User: What is the target, and where does the binder sit?

Expert: It is a SnoaL-like domain-containing protein from Pseudomonadota. The binder, a nanobody, sits across a patch of helices, adjoining loops and a strand. All structures and binding effects described here are computed, not measured.

User: The target sequence is: MTEAANRAVVERYARAWEAGDLAALRACYHPDFTLHYFGDHSLAGDHVGLAAALAALVEVSRRTRRRLVRIIDVMAGPERAAVIAREAFERDGVVAELDRVLVYRIADDLLVECWVHDGDQALVDSFLRD

The starting nanobody is: EVQLLESGGGEVQPGGSLRLSCAASGFTVSDDYMSWYRQAPGKQREWVSTIRWDGKIFYAESVKGRFTISRDNAKNTLYLQMSSLRAEDTAVYYCAKRFPYFDLLNPEDLAYWGQGTLVTVKP

Numbering runs sequentially along each chain, with no antibody scheme. The first candidate puts D54N and F58I into the nanobody's CDR2. What happens?

Expert: D54 grazes target V69, while F58 rests against target E18 and A19. Predicted affinity falls sharply, and no reliable pose emerges. Losing the aromatic ring may be responsible, but the substitutions are not separated. The starting design stays.

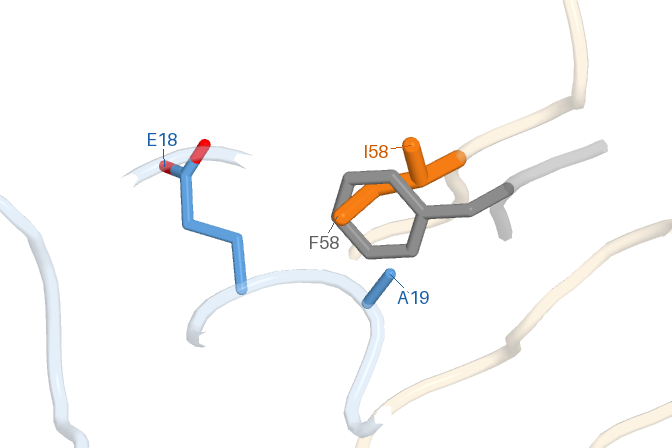
F58I beside target E18 and A19, with the old side chain gray, the new one orange and target residues blue. In every panel, a dashed line is a polar contact in that particular model; the text follows the consensus of the predictions, so the two can differ.

User: What about R98Q with D103S, in CDR3?

Expert: R98 touches target L22, and D103 has no lasting contact. The predicted effect is positive, making this the best design so far. Both new residues meet L22, and Q98 hydrogen-bonds to the target's G20 backbone. Framework Y37 gains bonds to the backbone of G20 and L22, though binder P107 leaves target L22 and A23. Smaller, neutral side chains plausibly fit better around this leucine. Both carry forward.

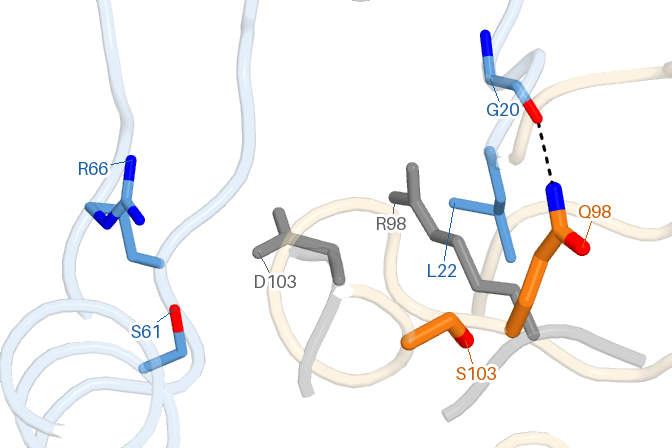
R98Q and D103S with target G20, L22, S61 and R66.

User: And Y33A with F58L?

Expert: Y33, in CDR1, hydrogen-bonds to the target's E18 backbone and covers A19 and G20, next to the patch under binder F58. Predicted affinity falls far below the best design so far. L58 still reaches target E18 and A19, but A33 loses contact, and binder Y37 loses its bond to target L22. Binder K56 gains a salt bridge with E18, while binder K97 nears the like-charged target R65. Removing both rings probably leaves the surface poorly filled.

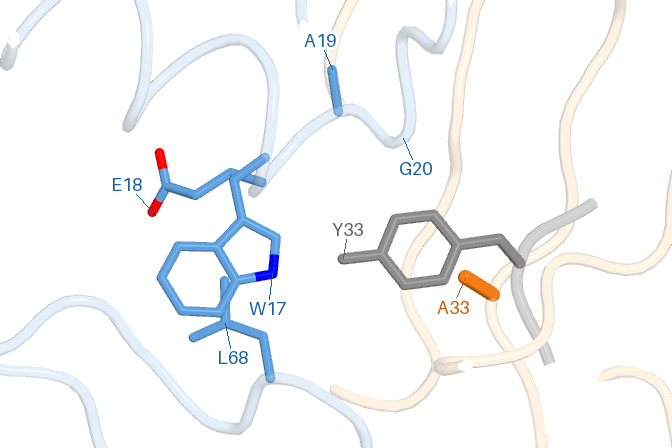
Y33A with target W17, E18, A19, G20 and L68.

User: How does F58N with E108I fare?

Expert: F58 lies on target E18 and A19; E108, in CDR3, has no steady partner. The predicted effect is strongly negative. N58 keeps only A19, and I108 finds no contact. Binder T50 switches its backbone partner from target A19 to G20, and binder Y37 loses its G20 bond. A small amide seems a poor replacement for the ring, though E108I may contribute.

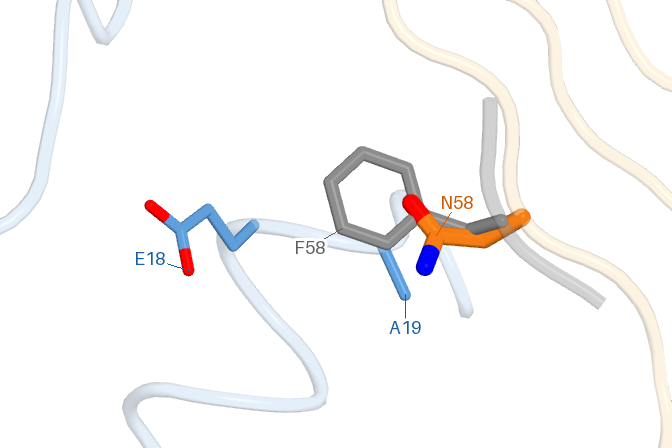
F58N beside target E18 and A19.

User: What does T50M do alone?

Expert: T50, in CDR2, touches target A19 and hydrogen-bonds to its backbone. Predicted affinity falls steeply. Methionine still touches A19 but lacks the hydroxyl for that bond. Binder Y33 also stops covering target A19 and G20, and binder Y37 loses its G20 bond, suggesting that the longer side chain crowds its neighbors.

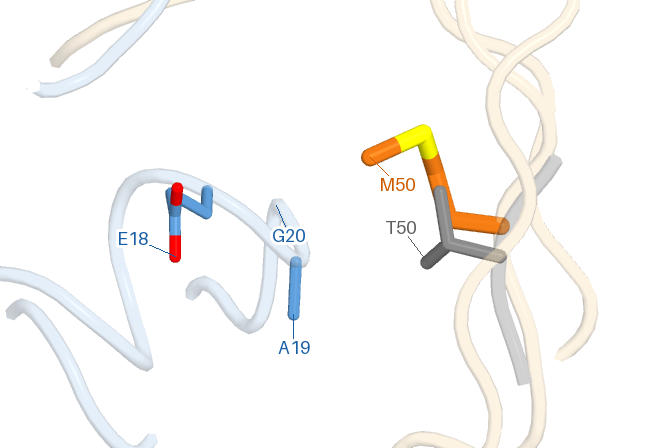
T50M with target E18, A19 and G20.

User: And Y33R?

Expert: Y33 bonds to the target's E18 backbone and lies over A19 and G20. Here the predicted effect is negative. R33 bonds to the target's W17 backbone instead and keeps G20, while binder K56 pairs with E18. These polar gains apparently do not compensate for putting a flexible, charged group where the ring was.

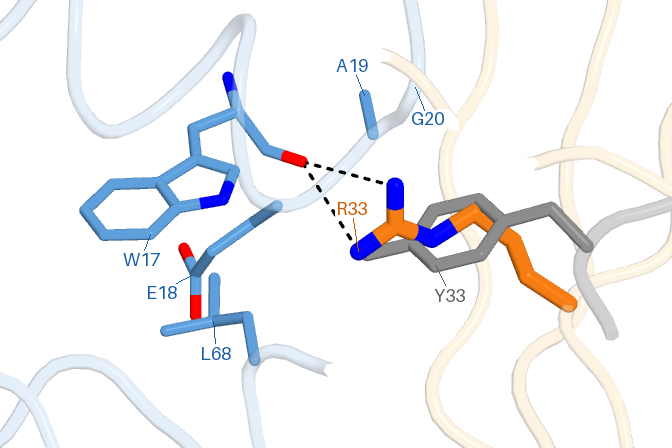
Y33R among target W17, E18, A19, G20 and L68.

User: What if W53I accompanies the reversion Q98R?

Expert: W53, in CDR2, leans on target R67; Q98 bonds to target G20 and touches L22. Predicted affinity falls. The pose shifts, I53 has no stable contact, and R98 keeps the G20 bond but leaves L22. Binder Y33 and Y37 also lose contacts. Either the missing indole or the longer arginine could drive the shift.

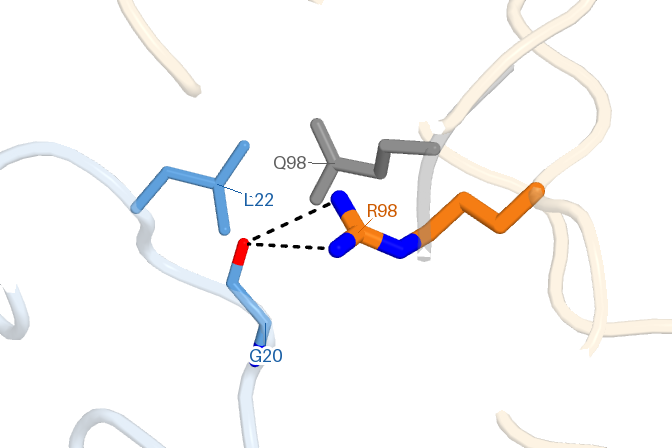
Q98R beside target G20 and L22.

User: What comes of F99H?

Expert: F99, in CDR3, only brushes target L22 and R65. Predicted affinity rises, so H99 joins the best design so far. Histidine has no persistent target contact, and the contacts do not explain the gain.

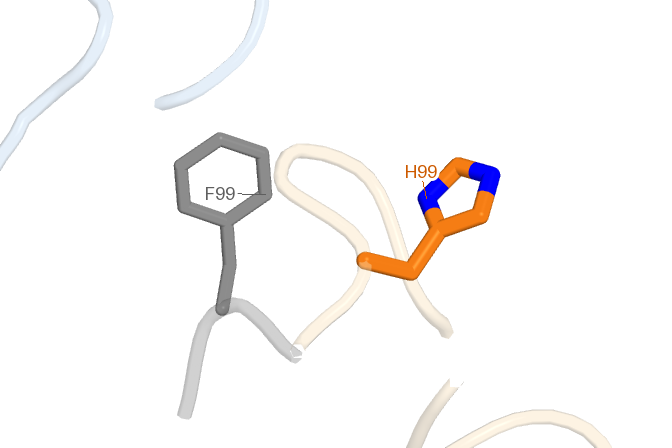
F99H, with the old binder laid onto the new pose and no target residue near enough to draw.

User: And W53P?

Expert: W53 lies against target R67. The predicted effect is large and negative. Proline loses that contact, and binder L104 stops resting on target R26, although binder P107 returns to target L22. As with isoleucine, the broad surface facing the arginine is gone, which likely matters; proline may also distort CDR2.

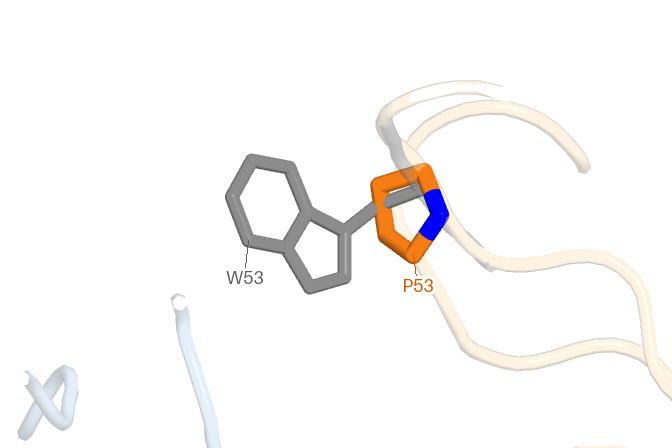
W53P, with the old binder overlaid on the new pose and no target residue within drawing range.

User: How about R52Y with D54Y?

Expert: R52, in CDR2, hydrogen-bonds to the backbone of target L68 and V69, while D54 skims V69. Predicted affinity falls a long way, with no dependable pose to inspect. Tyrosine probably cannot reproduce the way arginine donates hydrogen bonds to the strand, though this pair alone cannot assign blame.

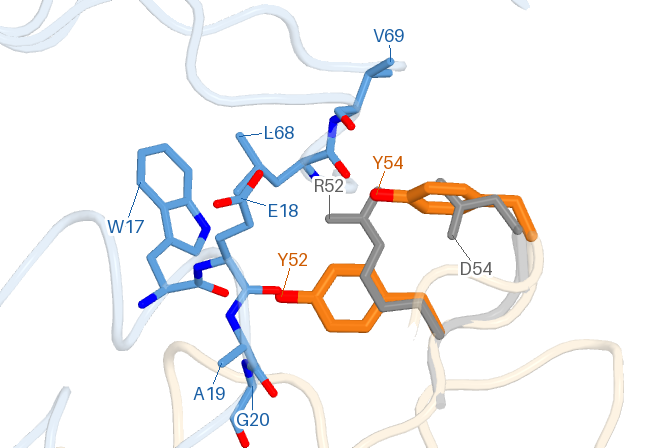
R52Y and D54Y laid onto the earlier design's pose, with target W17, E18, A19, G20, L68 and V69.

User: What do Y33I and L110Y do together?

Expert: Y33 covers target A19 and G20, and L110, in CDR3, touches target L22. Predicted affinity rises, and both substitutions enter the best design so far. I33 has no steady contact, but Y110 spans target L22 and A23, and binder L104 also reaches L22. Fuller burial of that leucine may outweigh the lost contacts, although neither substitution is tested alone.

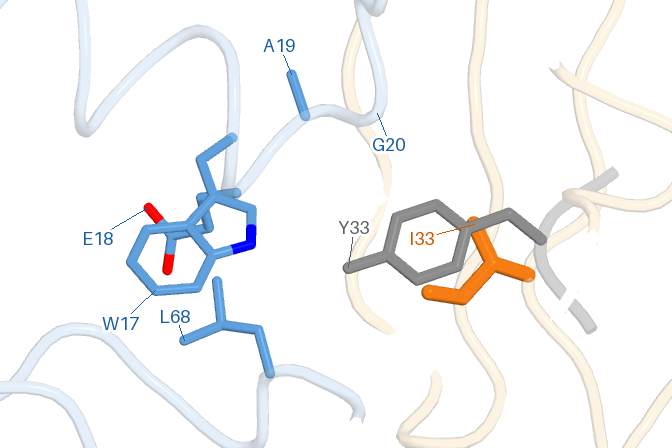
Y33I with target W17, E18, A19, G20 and L68.

User: And T50F?

Expert: T50 still sits against target A19 and bonds to its backbone. The predicted effect is severely negative, and the binder cannot be placed with confidence. Like methionine, phenylalanine adds bulk and removes the hydroxyl, so this spot seems to need a small hydrogen-bonding residue.

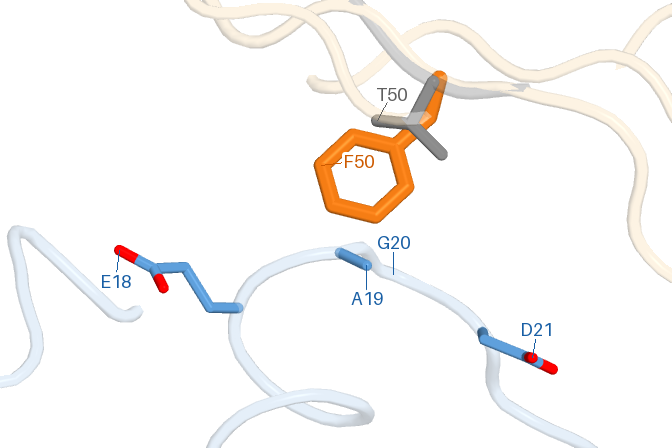
T50F laid onto the earlier design's pose, near target E18, A19, G20 and D21.

User: What about D54Y by itself?

Expert: D54 makes only glancing contact with target V69. Predicted affinity is essentially unchanged, so D54 stays. Y54 rests on V69 and bonds to its backbone, while binder R52 trades its V69 bond for one to target E18. Gain and loss may cancel. This points to R52Y as the likely problem in the earlier pair.

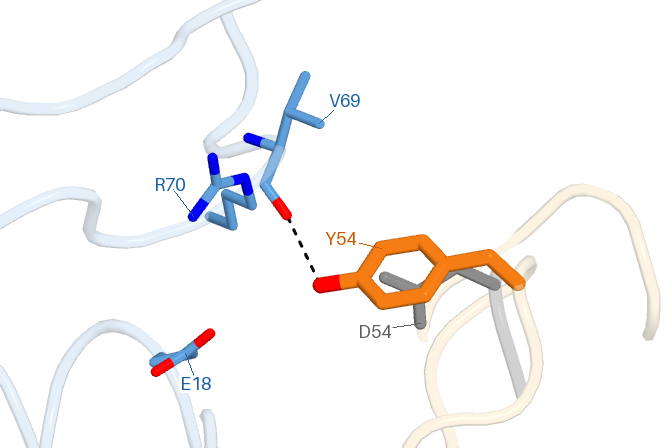
D54Y beside target E18, V69 and R70.

User: How does the candidate with R52L and S103G compare?

Expert: R52 bonds to the target strand at L68 and V69; S103 now just grazes target V58. There is a large fall in predicted affinity and no trustworthy pose. Leucine's side chain cannot donate hydrogen bonds, a likely cause, though glycine could also loosen CDR3.

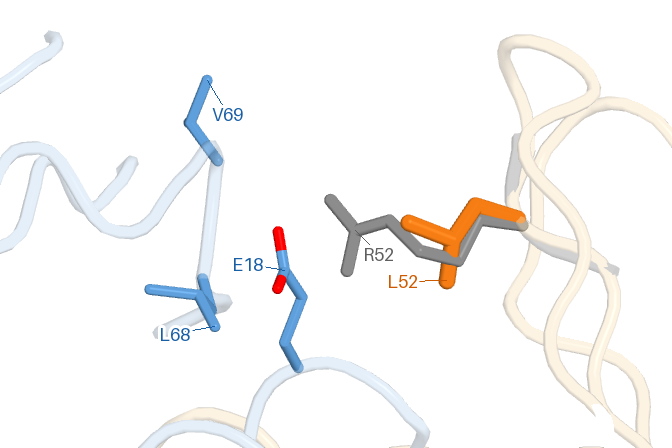
R52L laid onto the earlier design's pose, with target E18, L68 and V69.

User: And R52G with K56R?

Expert: R52 holds those same backbone bonds, and K56, also in CDR2, lightly touches target E18 and R70. The predicted effect is strongly negative, and the pose is uncertain. An arginine at binder position 56 apparently cannot stand in for the one at 52.

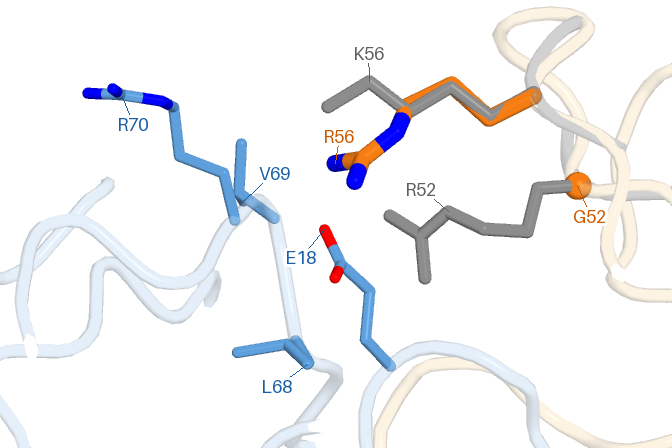
K56R and R52G laid onto the earlier design's pose, with target E18, L68, V69 and R70.

User: What happens with F102Y and Y110F?

Expert: In CDR3, F102 touches target L22, and Y110 covers target L22 and A23. Predicted affinity holds about level, and neither substitution is kept. Both new rings retain those contacts, suggesting that aromatic surface matters more here than the hydroxyl.

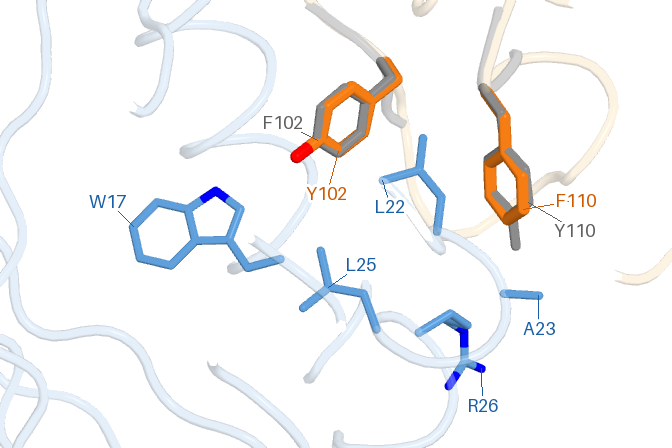
Y110F and F102Y with target W17, L22, A23, L25 and R26.

User: And K56Q with F58M?

Expert: K56 skims target E18 and R70, while F58 lies on target E18 and A19. Predicted affinity falls heavily. Q56 brushes target V69 and M58 keeps the same partners, so the contacts explain little. Every candidate replacing F58 fares much worse, hinting that its flat ring matters, but each carries another substitution.

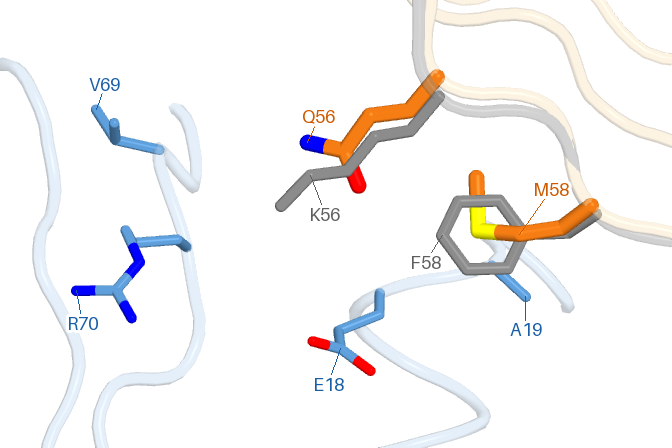
F58M and K56Q with target E18, A19, V69 and R70.

User: Which design is best overall?

Expert: The one carrying Y33I, R98Q, F99H, D103S and L110Y. Its predicted affinity is far above the starting design's, and its interface is modelled with confidence.

Its sequence is: EVQLLESGGGEVQPGGSLRLSCAASGFTVSDDIMSWYRQAPGKQREWVSTIRWDGKIFYAESVKGRFTISRDNAKNTLYLQMSSLRAEDTAVYYCAKQHPYFSLLNPEDYAYWGQGTLVTVKP

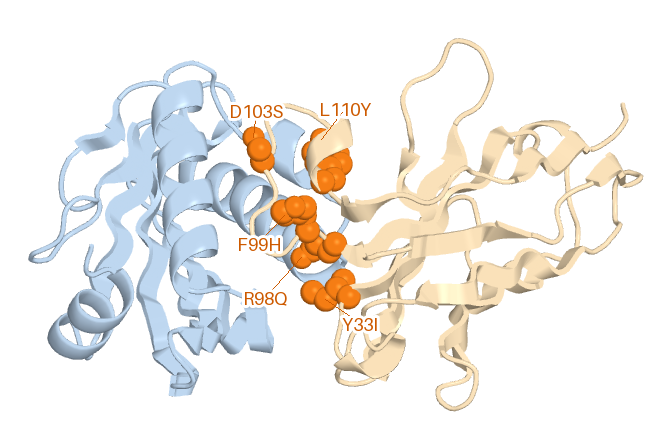
The whole final complex, with the target pale blue, the binder pale orange and side chains that differ from the start as orange spheres.

User: What does this target want from a binder?

Expert: The predictions favor hydrogen bonds to exposed target backbone: from binder R52 to L68 and V69, from the small binder T50 to A19, and from binder Y37 to G20 and L22. Aromatic side chains flank these, with binder W47 on target A19 and D21, F58 on target E18 and A19, and W53 on target R67 and V69.

They also favor uncharged, largely hydrophobic cover over the helices. Binder Q98, F102, L104 and Y110 surround target L22, with L104 extending to target L25, R26, Y29 and L54. Binder L105 meets target A51 and L54, and Y101 lies along target V58, S61 and R62.

There is some latitude: binder position 54 accepts tyrosine, 99 prefers histidine to phenylalanine, 102 and 110 tolerate exchanging their rings, and 33 accepts isoleucine alongside L110Y. The predictions argue against bulk at binder position 50, arginine at 33 and probably 98, replacing R52, or giving up the rings at 53 and 58.